# Fitting an antibody to a charged edge of THC_0056

A protein surface that mixes long, charged side chains with exposed nonpolar ones poses a double problem. A binder must cover the nonpolar groups while finding partners for any charges and backbone groups it takes away from water. The target here, the UPF0235 protein THC_0056 from Thermodesulfobacteriota, offers such a surface to an antibody Fv. All structures and binding effects below are computed, not measured in a laboratory.

Target sequence: MLLKVKVKPSSGRDEILVFKEPDYMEISLRAKPENNEANLALCKFLARVFEKSVDAIKIIQGKTSKRKVLSIEGLTEAELKERFSR

Starting antibody: VH: QVQLQESGAELMKPGASVKLSCKTSGYISTIYYIEWLKQRPGHGLEWVGEIDPFDGDKKYNEKFKGRATFTADTSSNMAYMQLSSLTTEDSAIYYCARIGLVYPVKENYWGQGTSVTVSS VL: DIVMTQSPSSLSVSAGEKVTLSCKSSQSLYDEFVGIFRLAWYQQKPGQAPKLLIYGTSRRYSGVPDRFTGSGSGTDFTLTISSVQAEDLAVYYCQNYGSSPYTFGAGTKLELK

This is the structural model for those sequences.
Amino acid sequence: MLLKVKVKPSSGRDEILVFKEPDYMEISLRAKPENNEANLALCKFLARVFEKSVDAIKIIQGKTSKRKVLSIEGLTEAELKERFSR
Amino acid sequence: QVQLQESGAELMKPGASVKLSCKTSGYISTIYYIEWLKQRPGHGLEWVGEIDPFDGDKKYNEKFKGRATFTADTSSNMAYMQLSSLTTEDSAIYYCARIGLVYPVKENYWGQGTSVTVSS
Amino acid sequence: DIVMTQSPSSLSVSAGEKVTLSCKSSQSLYDEFVGIFRLAWYQQKPGQAPKLLIYGTSRRYSGVPDRFTGSGSGTDFTLTISSVQAEDLAVYYCQNYGSSPYTFGAGTKLELK
């Protein structure tokens, strides 16, 4: 599926801070924005969250922007709703 | 059920070091920090610091930096805190806590506490 | 370090009464990225570890009864218990979890008359 994210790098913790159905998250990361560190950290963090390999997570839009679109193999909107909705 | 089991009570002399352990059992998320906290009678709670067990990133409260050392072993679900150069002010109950990092907060689990007594 | 100041230090109430516990932070706990104040409330009964009640100022942790309500903004925060039960007798701590070190207040001891 495609997941839209807004990323805040250089934070104190890696966290999922907001989920808005069906496909939007706001995420903080410890990693710095420089040298593609935040992008790598984002993919590693979401791989941990979704229990997938890092290879299943790809940034397809916004590699240099706070607002990104990710392709996540084997993830569905129904799974996101079940795990992250109230 | 997730449970955190802490090591048993410690009786220590001033100047010694102590190593406390924290074992997680039950279902285990991959997205958490292990936090360490100190509670002296009548003094409330004090955050000692935290570790991300997966990459070893650590943060220490400055009051304990240089004396406290955190380690973790994800293969055994163990976390450790070593506290060196003990004084009577280190006599307290020490908690480990497992704090989930996914909204909404679903994982906030605490061990039963380890009593450390430092006396001459 | 952010200093957390709780008042009163102790409180004695009758069962069924409404109580309000105060917590003040020396700095704002506002997280502008997500629009929340990173303030938590914990309950600790004698001989037990603390238990999370409230996070994000007003959000109840799983299994926390509806009688517990958190509120506040800026540097001023409250925990309200709408009808105190015998099982609510504990020490209540507020915590800054917005900026390390994550500091706690000194606690408010709630006693039943």

HC and LC mark the antibody's heavy and light chains, each numbered sequentially. Each design is made from, and compared with, the best one so far, called the template.

## Design 1: HC E50->P / LC F33->L / LC R38->H

HC E50 in CDR-H2 forms a salt bridge with target R13. In CDR-L1, LC R38 pairs with target E15, and LC F33 lies across target K6, V7, K8, L17 and E26. The predicted verdict is a loss.

The variant cannot be placed reliably on the target. Giving up two charge pairs and a broad aromatic surface is a plausible cause, but their shares cannot be separated.

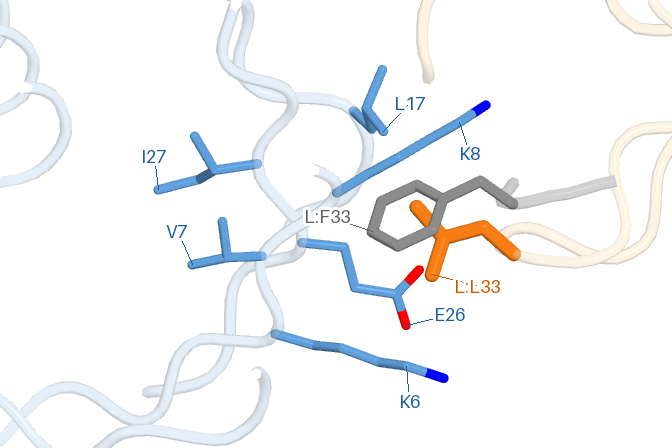
LC F33->L beside target K6, V7, K8, L17 and E26, with the old side chain gray, the new one orange and the target's residues blue. Each close-up shows one of several predicted models, with close polar atoms joined by dashes; the description keeps to bonds found in a majority of the models.

## Design 2: HC F54->I

The ring of HC F54 in CDR-H2 rests against target R48. Given isoleucine here, the antibody is predicted to bind less well.

No dependable binding arrangement emerges. Arginine stacks favorably against aromatic rings, and a branched aliphatic side chain probably makes a poor replacement.

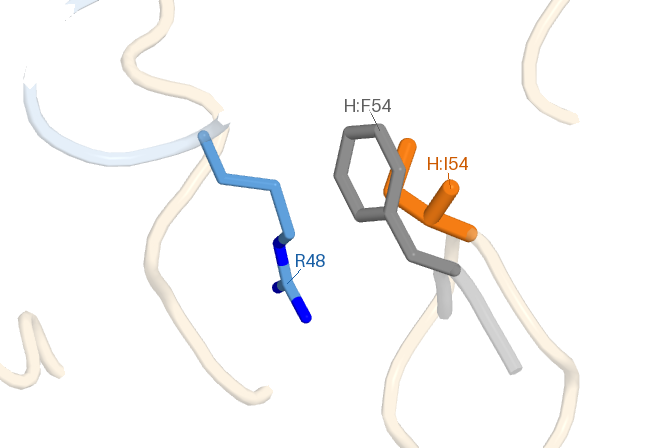
HC F54->I near target R48, with the variant overlaid on the earlier pose.

## Design 3: HC I31->Q / HC Y33->S / LC F33->Y

In CDR-H1, HC I31 touches target F45, R48 and V49 on a helix, while HC Y33 lies against target R13 and hydrogen-bonds to target R30. LC F33 covers the target strand around K6 to K8. Judged against the template, the variant's predicted hold is much looser.

Its position is too uncertain to assign contacts. Making a hydrophobic contact polar and removing a ring beside arginine could both be costly, and the added LC hydroxyl cannot be judged separately.

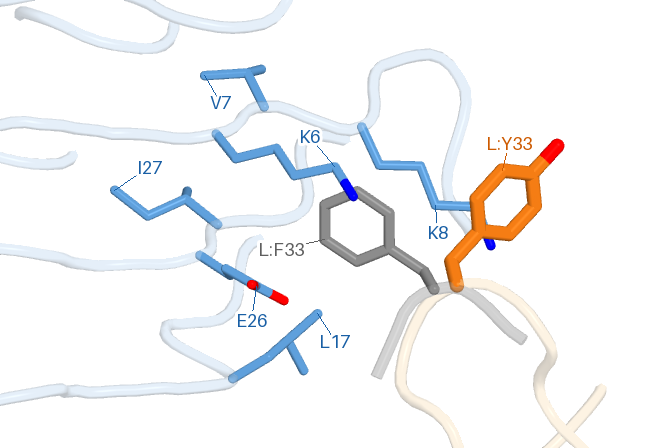
LC F33->Y near target K6, V7, K8, L17 and E26, with the variant overlaid on the earlier pose.

## Design 4: HC Y103->W

HC Y103 in CDR-H3 makes a backbone hydrogen bond with target I16 and touches target L17. Think of tryptophan here as neutral for predicted binding.

Its backbone bonds instead to target L17 and F19, and its side chain meets target V18. HC K106 gains contact with target S85, but HC L101 loses target E15 and I16, and HC V102 loses target F84. The gains and losses seem to cancel, and the template is unchanged.

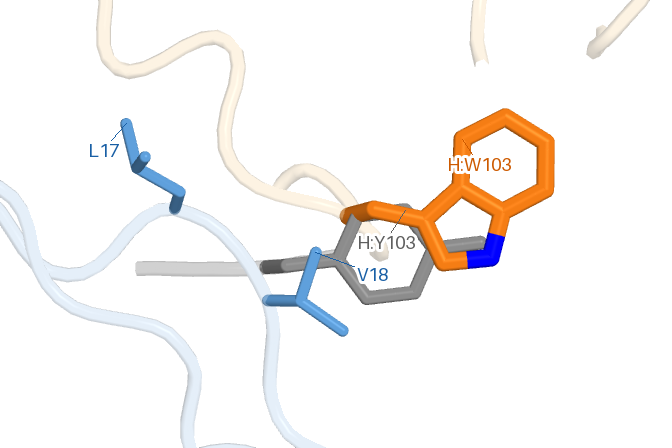
HC Y103->W beside target L17 and V18, with the old binder overlaid on the new pose.

## Design 5: HC D57->Y / HC L101->F / HC V105->Y

HC D57 in CDR-H2 forms a salt bridge with target R30. In CDR-H3, HC L101 touches target E15 and bonds to the backbone of target I16, while HC V105 has no lasting contact. The variant behaves in the model as an improved binder and becomes the template.

HC Y57 lies against target R30 without the salt bridge, HC F101 keeps the leucine's contacts, and HC Y105 still has no steady partner. HC K59 and K106 lose contacts with target G12 and R83, respectively. The larger rings may cover the surface better, but the contacts do not explain the gain or single out a substitution.

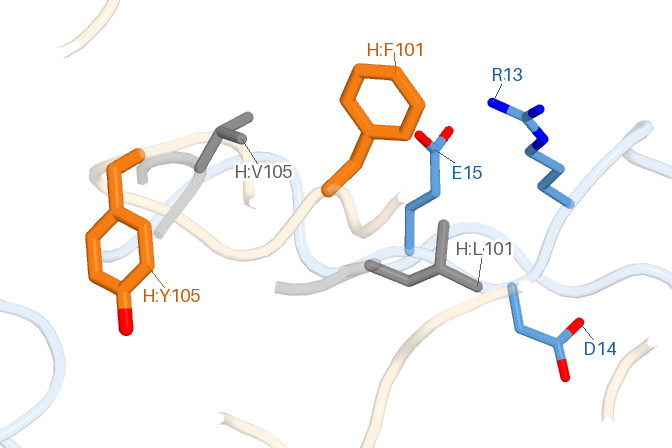
HC L101->F / HC V105->Y, shown with target R13, D14 and E15.

## Design 6: HC Y27->S / HC Y33->A / LC Y102->V

HC Y33 and LC Y102, the latter in CDR-L3, both lie against target R13, and HC Y33 also bonds to the backbone of target D14. HC Y27 has no regular partner in this template. In the prediction, the mutant looks like a long step backward.

The model finds no trustworthy placement. Stripping two rings from around target R13 is a likely cause. Design 3 also removed HC Y33 and fared similarly, although neither design isolates it.

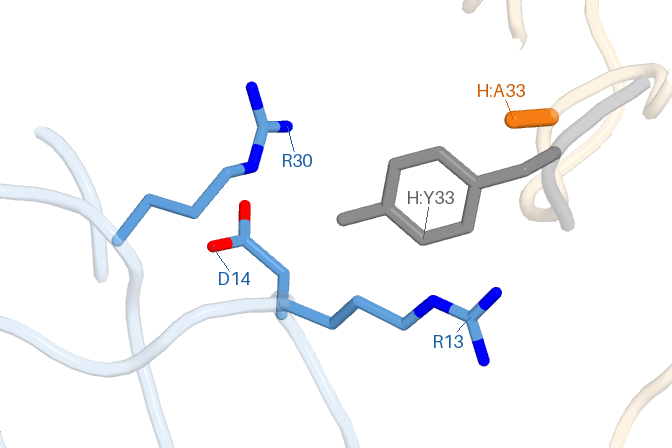
HC Y33->A near target R13, D14 and R30, with the variant overlaid on the earlier pose.

## Design 7: HC V102->Y

HC V102 in CDR-H3 touches target F84. The computed verdict on tyrosine is a gain, and this design becomes the template.

HC Y102 reaches target I16, V49 and F84 and hydrogen-bonds to target R83, while HC F101 adds contact with target L17. Tyrosine appears to suit this hydrophobic patch between strand and helices, spanning it while offering a polar group to the arginine.

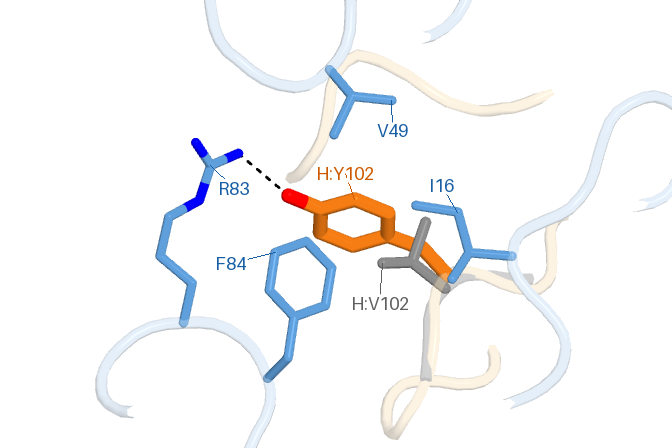
HC V102->Y among target I16, V49, R83 and F84.

## Design 8: HC I31->L / HC E35->K / HC D55->R

HC I31 touches target F45 and V49, and HC E35 pairs with target R13. HC D55 pairs with target R30 but sits near the like charge of target D14. With these substitutions, the antibody is expected to bind more weakly.

The pose shifts. HC L31 trades target F45 for R48, and HC K35 has no stable partner. HC R55 pairs with target D14 but approaches the positive target R48, while HC Y33 and D52 lose target R30. Reversing two charges facing an arginine-rich surface probably costs more than the new salt bridge returns.

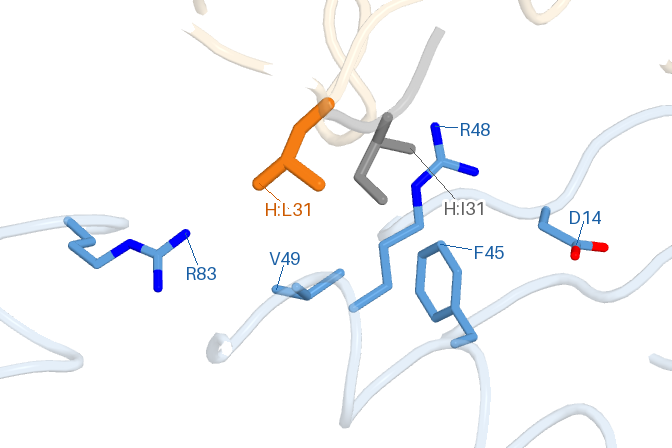
HC I31->L beside target F45, R48 and V49, with target D14 and R83 also drawn.

## Design 9: HC Y32->N / LC D31->S / LC F33->W

HC Y32 only grazes target R48. LC D31 forms a salt bridge with target K8, and LC F33 spans target K6, V7, K8, L17 and E26. Relative to the template, the modelled grip is far weaker.

HC N32 remains marginal, LC S31 loses the salt bridge, and LC W33 keeps the patch except for target E26. HC F101 and Y103 both lose target L17. The missing charge and a bulkier ring may each contribute, and new hydrogen bonds to target E51 and R13 do not compensate.

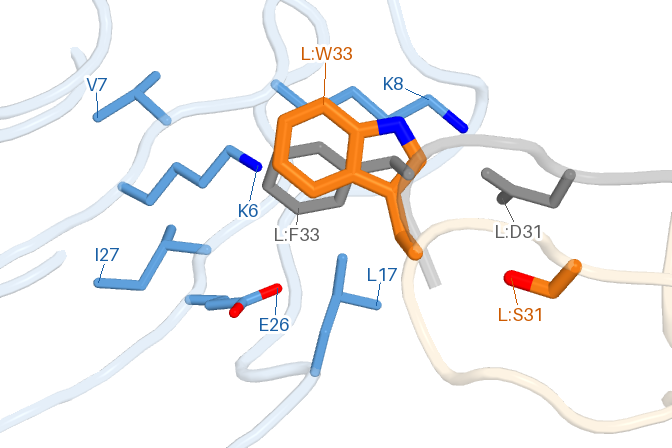
LC F33->W / LC D31->S beside target K6, V7, K8, L17 and E26.

## Design 10: HC Y103->G

HC Y103 now lies along target I16, L17, V18 and F19, retaining its backbone bond to I16. Glycine here amounts to a large downgrade in predicted binding.

HC G103 merely brushes that strand, the backbone bond disappears, and HC F101 loses target L17. Since tryptophan was tolerated on an earlier template, a large ring probably both covers the strand and steadies the loop against it.

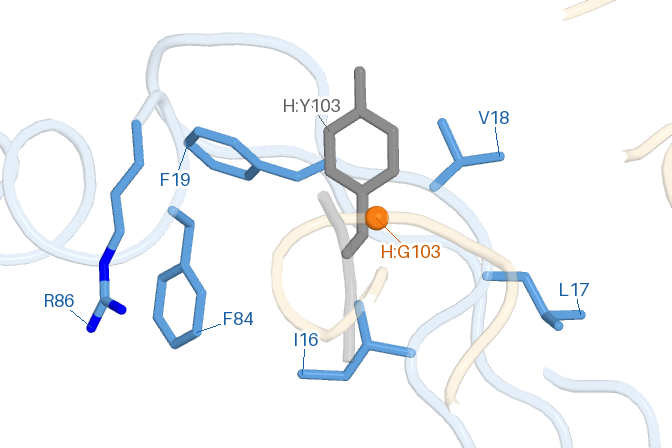
HC Y103->G beside target I16, L17, V18 and F19.

## Design 11: HC I31->V

HC I31 sits against target F45 and V49, and valine is one carbon smaller. The variant is modelled as a compromised binder.

HC V31 touches target R48 and V49 but misses F45. HC D55 gains a salt bridge with target R48, while HC Y103 loses side-chain contact with target I16. Leucine also missed target F45, suggesting that isoleucine's shape matters as well as its size.

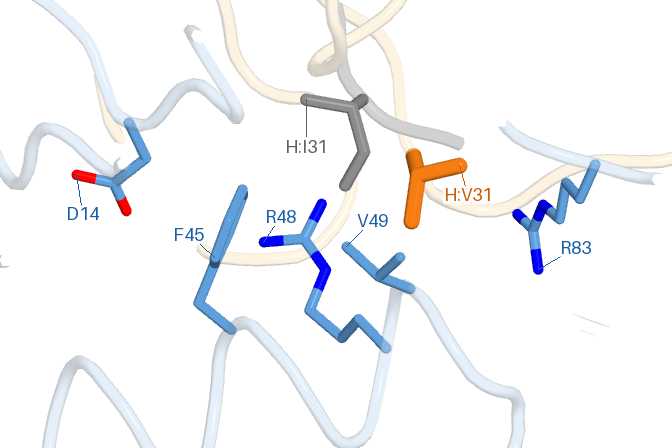
HC I31->V beside target F45, R48 and V49.

## Design 12: HC I28->T / HC I99->R / HC E107->F

HC I99 in CDR-H3 lightly touches target R13. HC I28 in CDR-H1 and HC E107 in CDR-H3 make no consistent contact. Computationally, this mutant looks like a major setback.

HC R99 pairs with target E15 but sits close to the positive target R13. HC T28 grazes target E51, and HC F107 finds no partner. The pose moves, with HC I31 losing target F45 and V49. Charge repulsion may drive this, though altered loop shape could too.

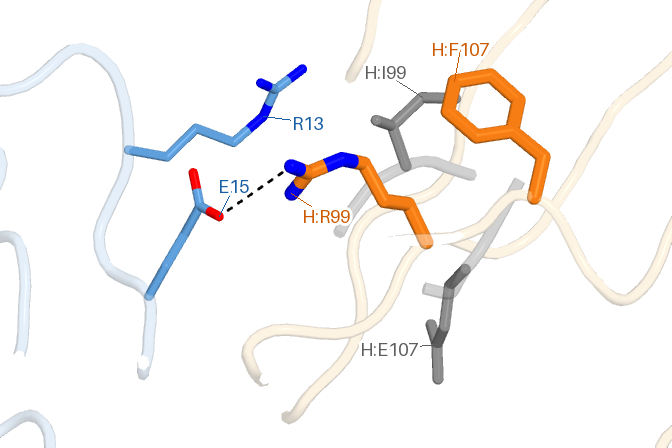
HC I99->R / HC E107->F, shown with target R13 and E15.

## Design 13: HC Y102->W

HC Y102 touches target I16, V49 and F84 and hydrogen-bonds to target R83. The predicted verdict on tryptophan is a heavy loss.

HC W102 keeps target I16 and F84 but loses V49 and the bond to R83. Valine also lacked those contacts, so the site seems to favor tyrosine's shape and hydroxyl over bulk alone.

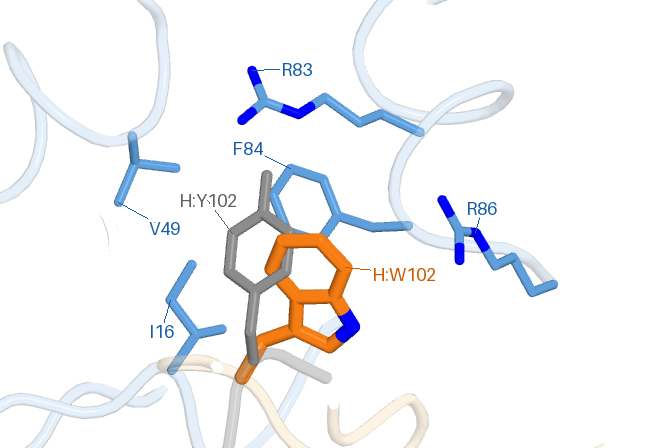
HC Y102->W among target I16, V49, R83 and F84.

## Design 14: HC I31->V / HC F54->Y / HC Y103->G

HC I31 touches target F45 and V49, HC F54 rests on target R48, and HC Y103 follows the target strand from I16 to F19. So changed, the antibody will likely bind worse, according to the model.

HC V31 again misses target F45, HC Y54 keeps target R48, and HC G103 only skims target I16. The loss is milder than with glycine alone. The contacts do not explain why, and HC F54->Y is never tested by itself.

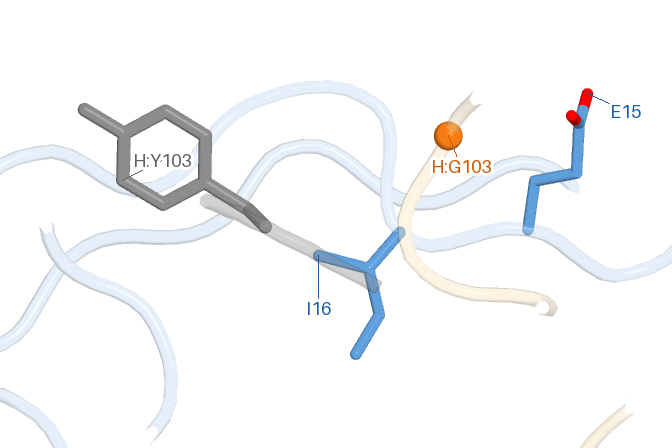
HC Y103->G near target E15 and I16, with the old binder overlaid on the new pose.

## Design 15: HC F54->Y / HC Y103->G / LC F33->G

HC F54 meets target R48, HC Y103 covers target I16 to F19, and LC F33 covers target K6 to K8, L17 and E26. Against the template, the variant's computed hold is much looser.

HC Y54 retains target R48, but both glycines make only glancing contacts, and HC Y33 loses target R30. Removing two rings probably leaves the target's strands largely uncovered.

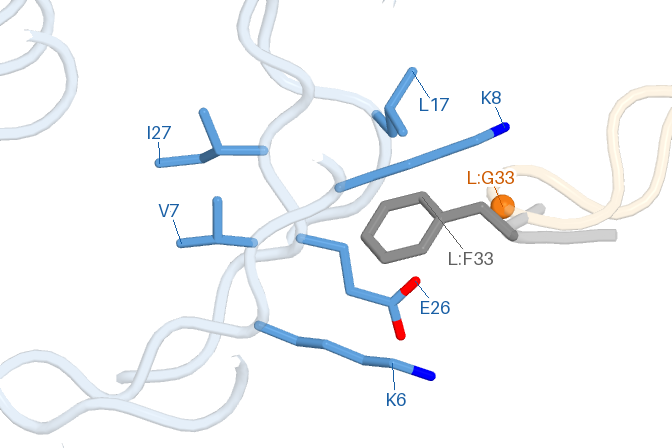
LC F33->G beside target K6, V7, K8, L17 and E26.

## The resulting antibody

Design 7 is the best overall, carrying HC D57->Y / HC L101->F / HC V102->Y / HC V105->Y. It is predicted to bind far better than the starting antibody, with moderate confidence in the modelled interface.

Final sequence: VH: QVQLQESGAELMKPGASVKLSCKTSGYISTIYYIEWLKQRPGHGLEWVGEIDPFDGYKKYNEKFKGRATFTADTSSNMAYMQLSSLTTEDSAIYYCARIGFYYPYKENYWGQGTSVTVSS VL: DIVMTQSPSSLSVSAGEKVTLSCKSSQSLYDEFVGIFRLAWYQQKPGQAPKLLIYGTSRRYSGVPDRFTGSGSGTDFTLTISSVQAEDLAVYYCQNYGSSPYTFGAGTKLELK

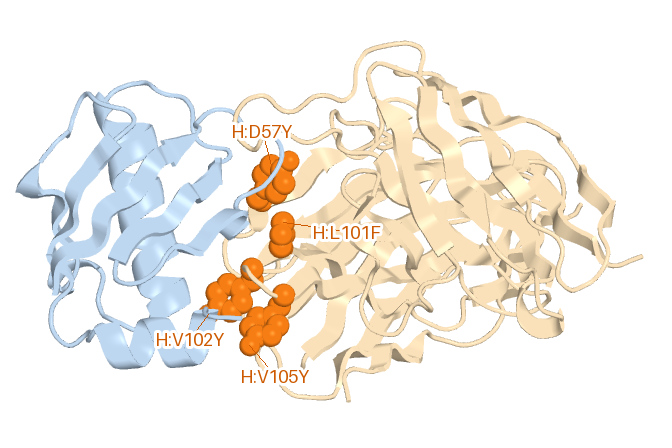
The whole final complex, with the target pale blue, the antibody pale orange and the side chains that differ from the start shown as orange spheres.

## What this target wants

The predictions favor aromatic coverage of the target strand from E15 to F19, with HC F101 and Y103 also bonding to the backbone of target I16. Single substitutions give the clearest preferences: tyrosine at HC 102 for target I16, V49, R83 and F84, a large ring at HC 103, isoleucine at HC 31 for target F45 and V49, and a ring at HC 54 for target R48.

With less certainty, since the evidence comes from combined substitutions or contacts alone, they favor acids and rings around the target's arginines. HC E35, E50 and Y33 and LC Y102 surround target R13, while HC D52, D55, Y33 and Y57 meet target R30. LC D31 and R38 supply opposite charges for target K8 and E15, and LC F33 covers the neighboring strand surface.

The changes to avoid, by these predictions, are placing positive charge near the target's arginines, replacing contacting rings with small side chains, and swapping the tyrosine at HC 102 for the bulkier tryptophan.